The target was a DUF4625 domain-containing protein from Carboxylicivirga, possibly a single domain of it.

Target sequence: MNKKIYRTTLYLIMVVGLLSGSCSKDEPGDSMAPTAVFTSPLTETVYQRGQSIIVNASFEDDNELSHVEVSIEEAQVLKGWNTPWETSEVIELSGKSQNLSAYELFGEAIPMDIKSGVYNLEFMVVDKQFNFANYNMVLTIE

Starting binder sequence: QSQQQLVQEVGQRVQQNPGMPPVDIARLFYEYRRKAKDQSVRDQIRAMLKRLMRADPEIAEGYEEFLEELREAQQ

Computed backbone of the complex, before any changes:
């Protein structure tokens, strides 16, 4: 079969799935999405520039964990002289259960030269079956 | 720009570029997810990639390659 025809058929399947279940992350026969419990950071935590964001969390999946994609970005676009902090990280996970203990997020302290304000920190936990679970924290950086 | 338009755009770009390497498909979905501010739109973009990866092992492999690119860029 021509790969172009195969890909066209595949994309049609993708579109049909969106029309039938736009808010569902599961299809019939899927395993459960992974779960996370955070001790830190928690939403509405206030940080100072120069501090490290320390992650204490546990992750679980009924099958096998894969990784967590982490990103931070400005929650509201405000006028200011400094550039908003925007960065990301991929943390590898394994097994059905794994902890992060005192993990320094992004491998660095919050830069001193970034815009103070309100930020959205997202952890997207992914398992080996490509189920996703999102955890968002709204943080203040001063 | 309408947040819902992002879902249509990512689908169209993949459909209109049938020779796109699987790693580039994964990168495209990552970029669009980062653009999306509405959680519902982010969920739709993730669901699209999930369906593609389940239907085509090459796309799943491309996603793993894309993750390796992200890890290398961080080091």
């Amino acid at each position: 079969m021509n790969k172009k025809i195969y890909r066209t058929t595949l994309y049609l399947i993708m579109v049909v799935g969106l029309l039938s279940g736009s808010c569902s992350k599961d299809e019939p026969g899927d395993s459960m999405a992974p779960t996370a419990v955070f001790t830190s950071p928690l939403t509405e935590t206030v940080y100072q520039r120069g501090q490290s964001i320390i992650v204490n969390a546990s992750f679980e999946d009924d099958n096998e964990l894969s990784h967590v994609e982490v990103s931070i970005e400005e929650a509201q676009v405000l006028k200011g002289w400094n550039t908003p902090w925007e960065t990301s990280e991929v943390i590898e996970l394994s097994g059905k259960s794994q902890n992060l203990s005192a993990y320094e997020l992004f491998g660095e302290a919050i830069p001193m030269d970034i815009k103070s304000g309100v930020y959205n920190l997202e952890f997207m936990v992914v398992d080996k079956q490509f189920n996703f679970a999102n955890y968002n924290m709204v943080l203040t950086i001063e | 720009q309408s947040q819902q338009q992002l879902v249509q755009e990512v689908g169209q770009r993949v459909q209109q570029n049938p020779g796109m390497p699987p790693v580039d498909i994964a990168r495209l979905f990552y970029e669009y997810r980062r653009k999306a501010k509405d959680q519902s739109v982010r969920d739709q973009i993730r669901a699209m990639l999930k369906r593609l990866m389940r239907a085509d092992p090459e796309i799943a492999e491309g996603y793993e390659e894309f993750l390796e690119e992200l890890r290398e860029a961080q080091q």

All structures and binding effects described here came from computational prediction, and none was measured.

The first mutant, A47S, changed an alanine in the binder's third helix that grazed the target's L18. Carrying A47S, the binder was predicted to attach about as firmly as before. The serine found no lasting partner, and the binder's R34 left the target's S71. The alanine's faint contact probably contributed little. The starting sequence remained the best design so far.

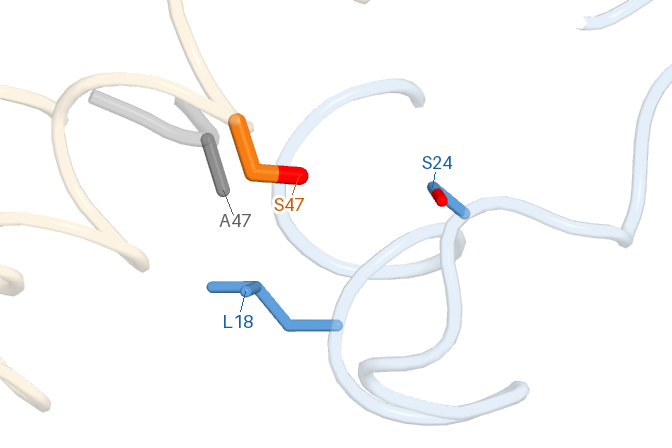
A47S beside the target's L18 and S24, with the old side chain gray, the new one orange and target residues blue. Only one of the repeated predictions is pictured each time, with dashes for its possible hydrogen bonds; the text counts only contacts that most of the models share.

P18A changed a binder loop proline that rested against the target's K4 and made a backbone hydrogen bond to its R7. The variant probably bound about equally in the model. Alanine kept the hydrogen bond but lost K4, suggesting that the proline ring was dispensable. The change was not kept.

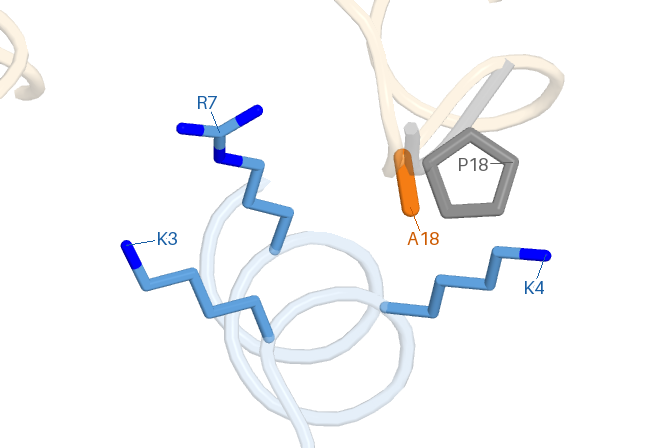
P18A with the target's K3, K4 and R7.

M48L changed a third-helix methionine lying against the target's helical residues M14 and L18. In the model, it appeared to leave the binder no better or worse at binding. The shorter, branched leucine only brushed L18. Other contacts loosened too, while the binder's E58 gained a salt bridge to the target's R7, perhaps compensating. Methionine stayed.

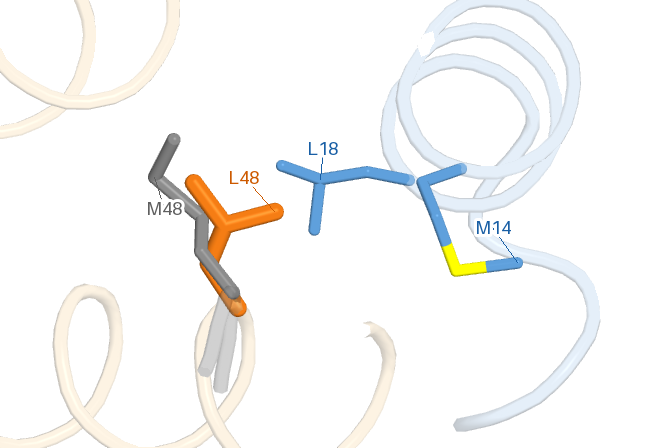
M48L with the target's M14 and L18.

V14L/D56S combined changes to a first-helix valine with no lasting target contact and a loop aspartate that leaned on the target's Y6. Predicted binding was preserved. The pose shifted: the leucine grazed the target's L10, the serine had no regular partner, and the binder's P18 and M20 lost their backbone hydrogen bonds to the target's R7. Those bonds seemed inessential, and neither change was kept.

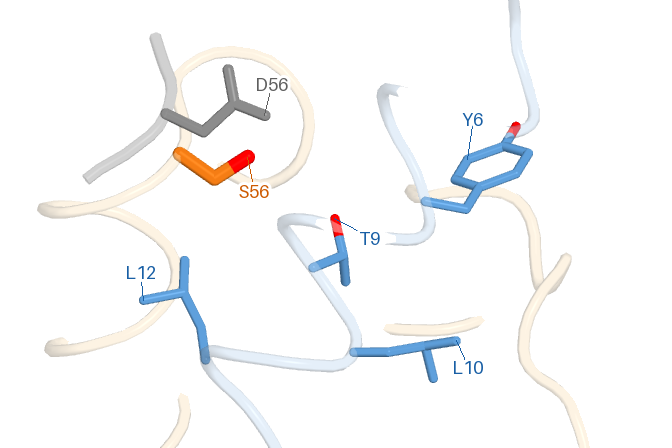
D56S with the target's Y6, T9, L10 and L12.

L52F changed a third-helix leucine that sat against the target's L10 and M14. Its computed effect on binding was neutral. The phenylalanine met Y11 and M14 instead, and the binder's D56 paired with the target's R7, while neighboring binder residues lost contacts along that target helix. The larger ring apparently traded one nonpolar fit for another, and leucine stayed.

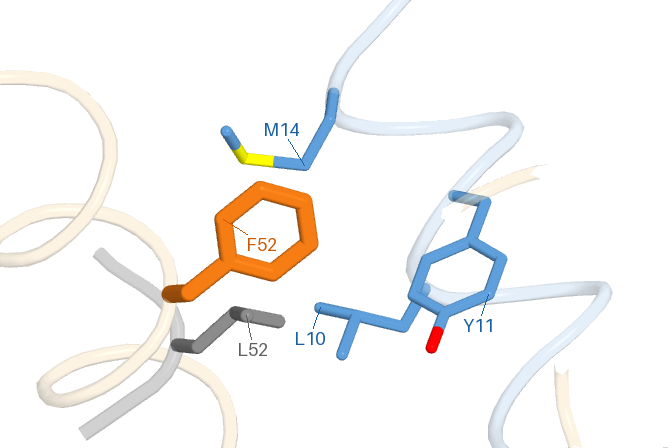
L52F with the target's L10, Y11 and M14.

V7T/E64K changed a first-helix valine that skimmed the target's L18 and a fourth-helix glutamate just within reach of its S66 and F130. With both changes, the binder was expected to attach with similar firmness. Neither new side chain held on to the target. Both positions seemed peripheral, and the pair was set aside.

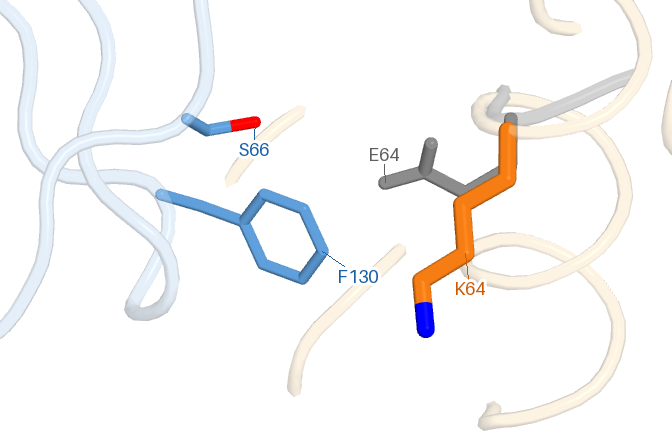
E64K with the target's S66 and F130.

N17A changed a binder loop asparagine in light contact with the target's R7. The variant was predicted to bind about equally, probably. Its placement on the target was too uncertain to support a structural explanation, and it was not kept.

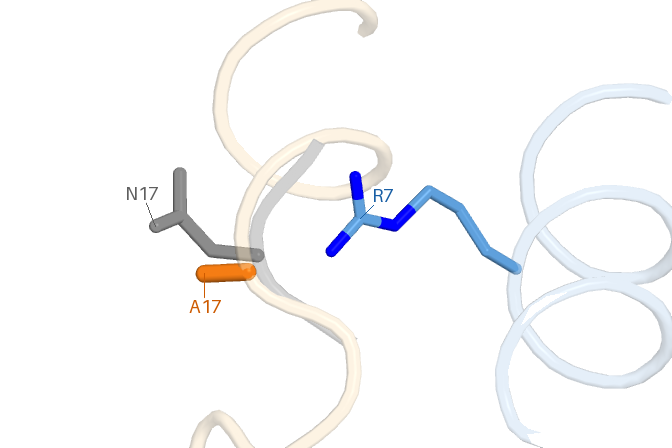
N17A with the target's R7.

E58Y changed a fourth-helix glutamate that had no persistent target partner. In the model, it appeared to make binding neither better nor worse. This complex also could not be placed reliably, so the tyrosine's contacts remained unknown. Glutamate stayed.

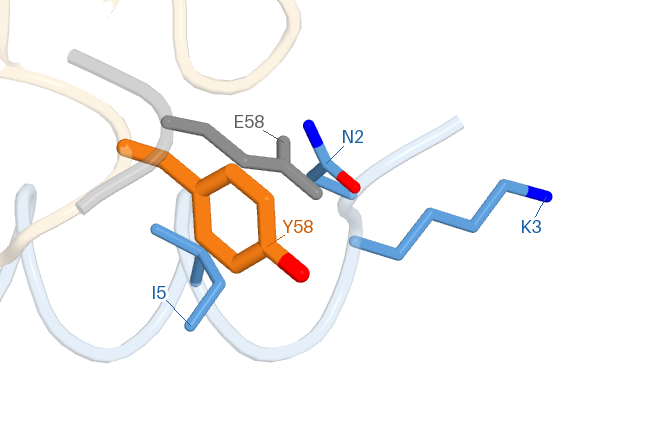
E58Y with the target's N2, K3 and I5.

P18L returned to the binder loop proline that touched the target's K4 and hydrogen-bonded to its R7 through the backbone. Modelled binding was maintained. Leucine gave up both contacts and settled against the target's Y11. With alanine also tolerated, this position seemed to have no strict side-chain requirement. Proline was retained.

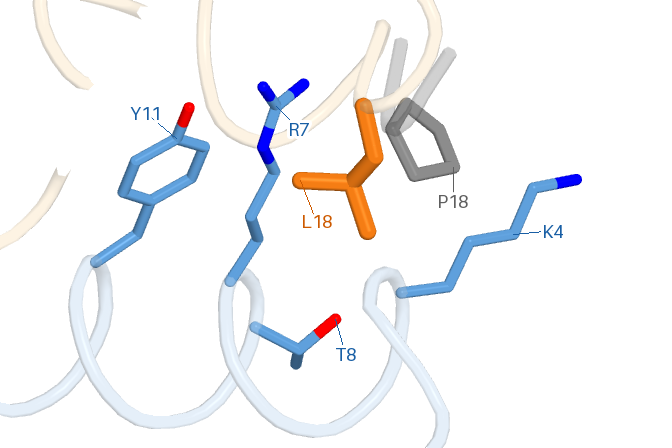
P18L with the target's K4, R7, T8 and Y11.

E61K reversed the charge of a fourth-helix residue with no regular target contact. The prediction for binding came out neutral. The lysine likewise found no partner, probably lying too far from the target for its charge to matter. The change was dropped.

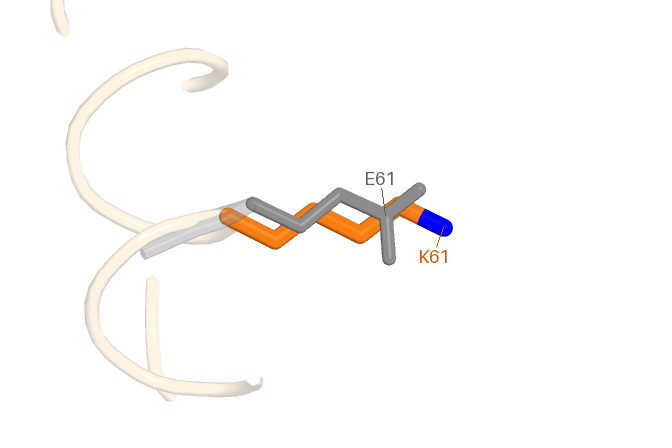
E61K, with no target residue near enough to be drawn.

G11R changed a first-helix glycine that lay just against the target's M14. Carrying it, the binder was predicted to hold on with equal firmness. The arginine reached the target's L19, but the binder's P18 and Q44 parted from the target's K4 and L18, respectively, perhaps cancelling any gain. The starting sequence was still the best design so far.

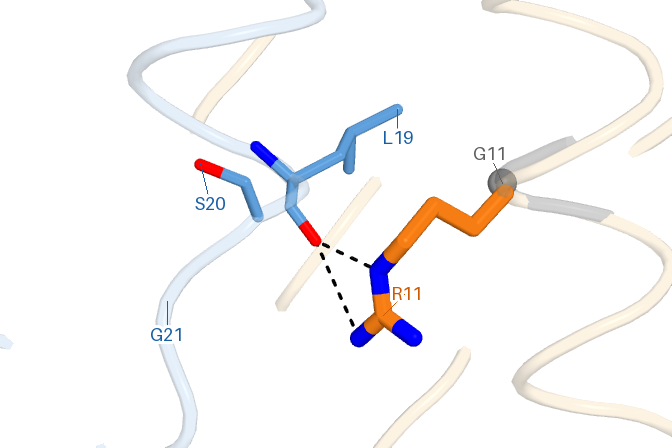
G11R with the target's L19, S20 and G21, the old binder overlaid on the new pose.

F29T/R51Q changed a second-helix phenylalanine that brushed the target's M14 and a third-helix arginine that lay against its G17 and formed a salt bridge with its E27. The variant probably bound better, according to the model. The threonine made no lasting contact, and the glutamine rested on M14. Contacts along the target helix rearranged: the binder's Q8 met L19, its I25 met Y11, and its Q15 moved from Y11 to L12. Smaller side chains may have let that nonpolar helix settle more comfortably, although neither change was tested alone. This became the best design so far.

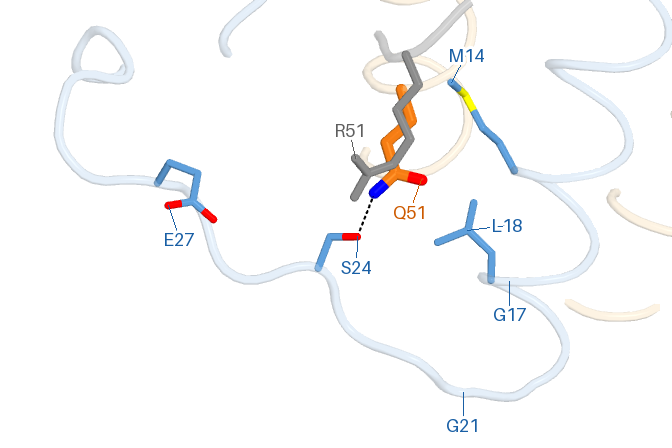
R51Q with the target's M14, G17, L18, G21, S24 and E27.

Q12D, made on that background, changed a first-helix glutamine without a stable target contact. In the model, it seemed to leave binding much as it was. The aspartate also went unpartnered, so the added charge probably had little to act on. It was not kept.

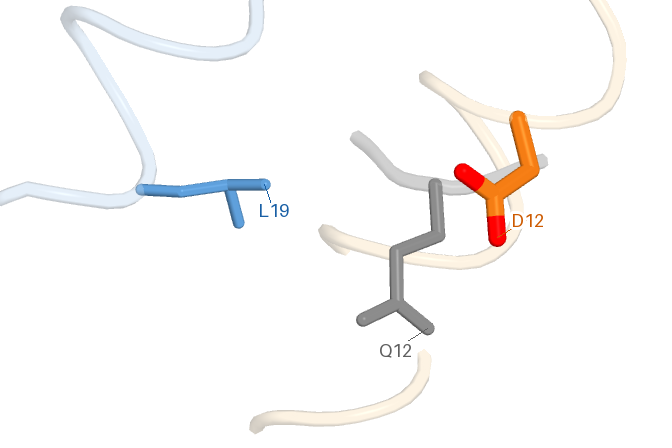
Q12D with the target's L19.

Q3E changed a glutamine near the binder's N-terminus that made no sustained contact with the target. Predicted binding was improved. The glutamate made none either. Elsewhere, the binder's L52 and E64 gained contacts with the target's L10 and F130, respectively, while its Q8, I25 and R34 lost some. These exchanges did not clearly explain the gain. Negative charge can stabilize the start of a helix, but that remained conjecture here. Q3E joined F29T/R51Q in the best design so far.

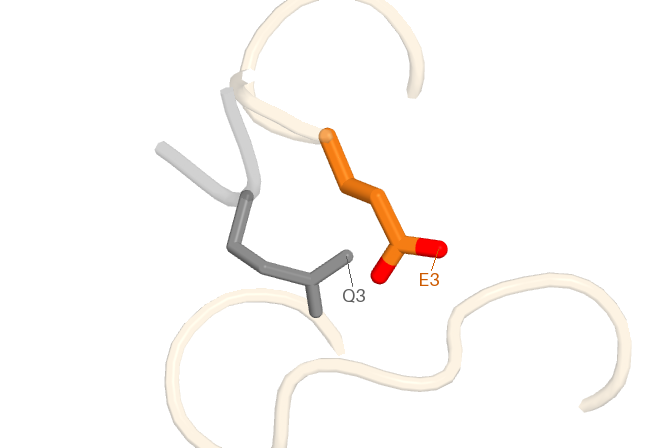
Q3E, with no target residue close enough to appear.

K37L/E64Y changed a binder loop lysine that hydrogen-bonded to the backbone of the target's E74 and touched its A75, and the fourth-helix glutamate now resting on the target's F130. The computed effect on binding was strongly unfavorable. Leucine lost the hydrogen bond and only skimmed E74 and A75. Tyrosine stayed on F130, but the binder's Y63 lost its contact there, and its R71 no longer lay against the target's E92. Removing a positive hydrogen-bond donor beside an acidic stretch could have been costly, as could crowding F130 with another ring. The two effects could not be separated, and both changes were discarded.

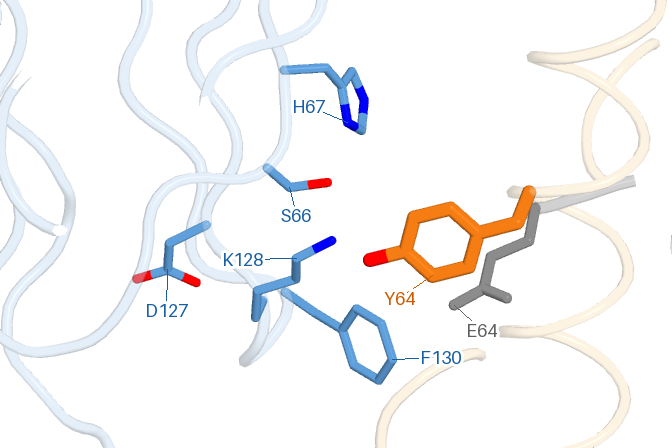
E64Y with the target's S66, H67, D127, K128 and F130.

R46F changed a third-helix arginine that formed a salt bridge with the target's E122, hydrogen-bonded to its N134, and lay across its M124, F132 and N134. Carrying R46F, the binder was predicted to attach far more firmly. The phenylalanine nestled against M124, V126 and F132, a nonpolar patch on the target's strands that likely suited an aromatic ring better than a charged group. The binder's R33 also lost its salt bridge to E122, but its Q39 now hydrogen-bonded to E122 and touched N134, plausibly making up for some lost polar contacts. The change was kept.

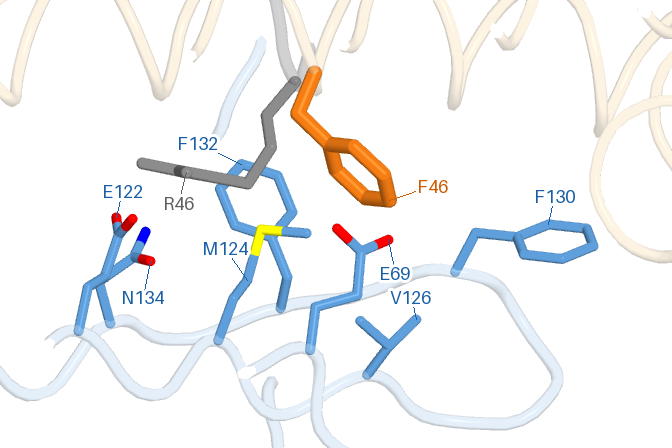
R46F with the target's E69, E122, M124, V126, F130, F132 and N134.

The best design overall was Q3E/F29T/R46F/R51Q, with a confidently modelled interface and far better predicted binding than the start.

Final binder sequence: QSEQQLVQEVGQRVQQNPGMPPVDIARLTYEYRRKAKDQSVRDQIFAMLKQLMRADPEIAEGYEEFLEELREAQQ

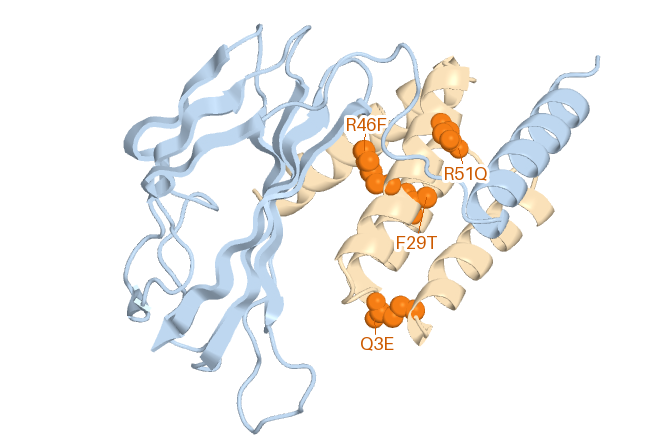
The final complex, with the target pale blue, the binder pale orange and side chains that differ from the start shown as orange spheres.

Above all, the predictions favored an aromatic side chain at binder position 46, covering the target's M124, V126 and F132. The binder's A47, M53 and A60 extended that nonpolar cover over F132 and F130, while its Y63, L67 and L70 lined the target's H67, E69 and V90.

Around this core, the modelled interface relied on positive side chains facing target acids: the binder's R33 with E69, R34 with E122, R42 with E73 and E122, K50 with D30, R54 with E27 and D30, and R71 with E92. These pairings were seen in the structure but not tested individually.

The target's helix was met largely by nonpolar binder residues, including V14, I25, M48 and L52, and tolerated several substitutions without benefit. There the predictions favored the smaller T29 and Q51 as a pair, with E3 helping from outside the interface for unclear reasons. They argued against keeping arginine over the nonpolar patch at position 46, and against combining leucine at 37 with tyrosine at 64.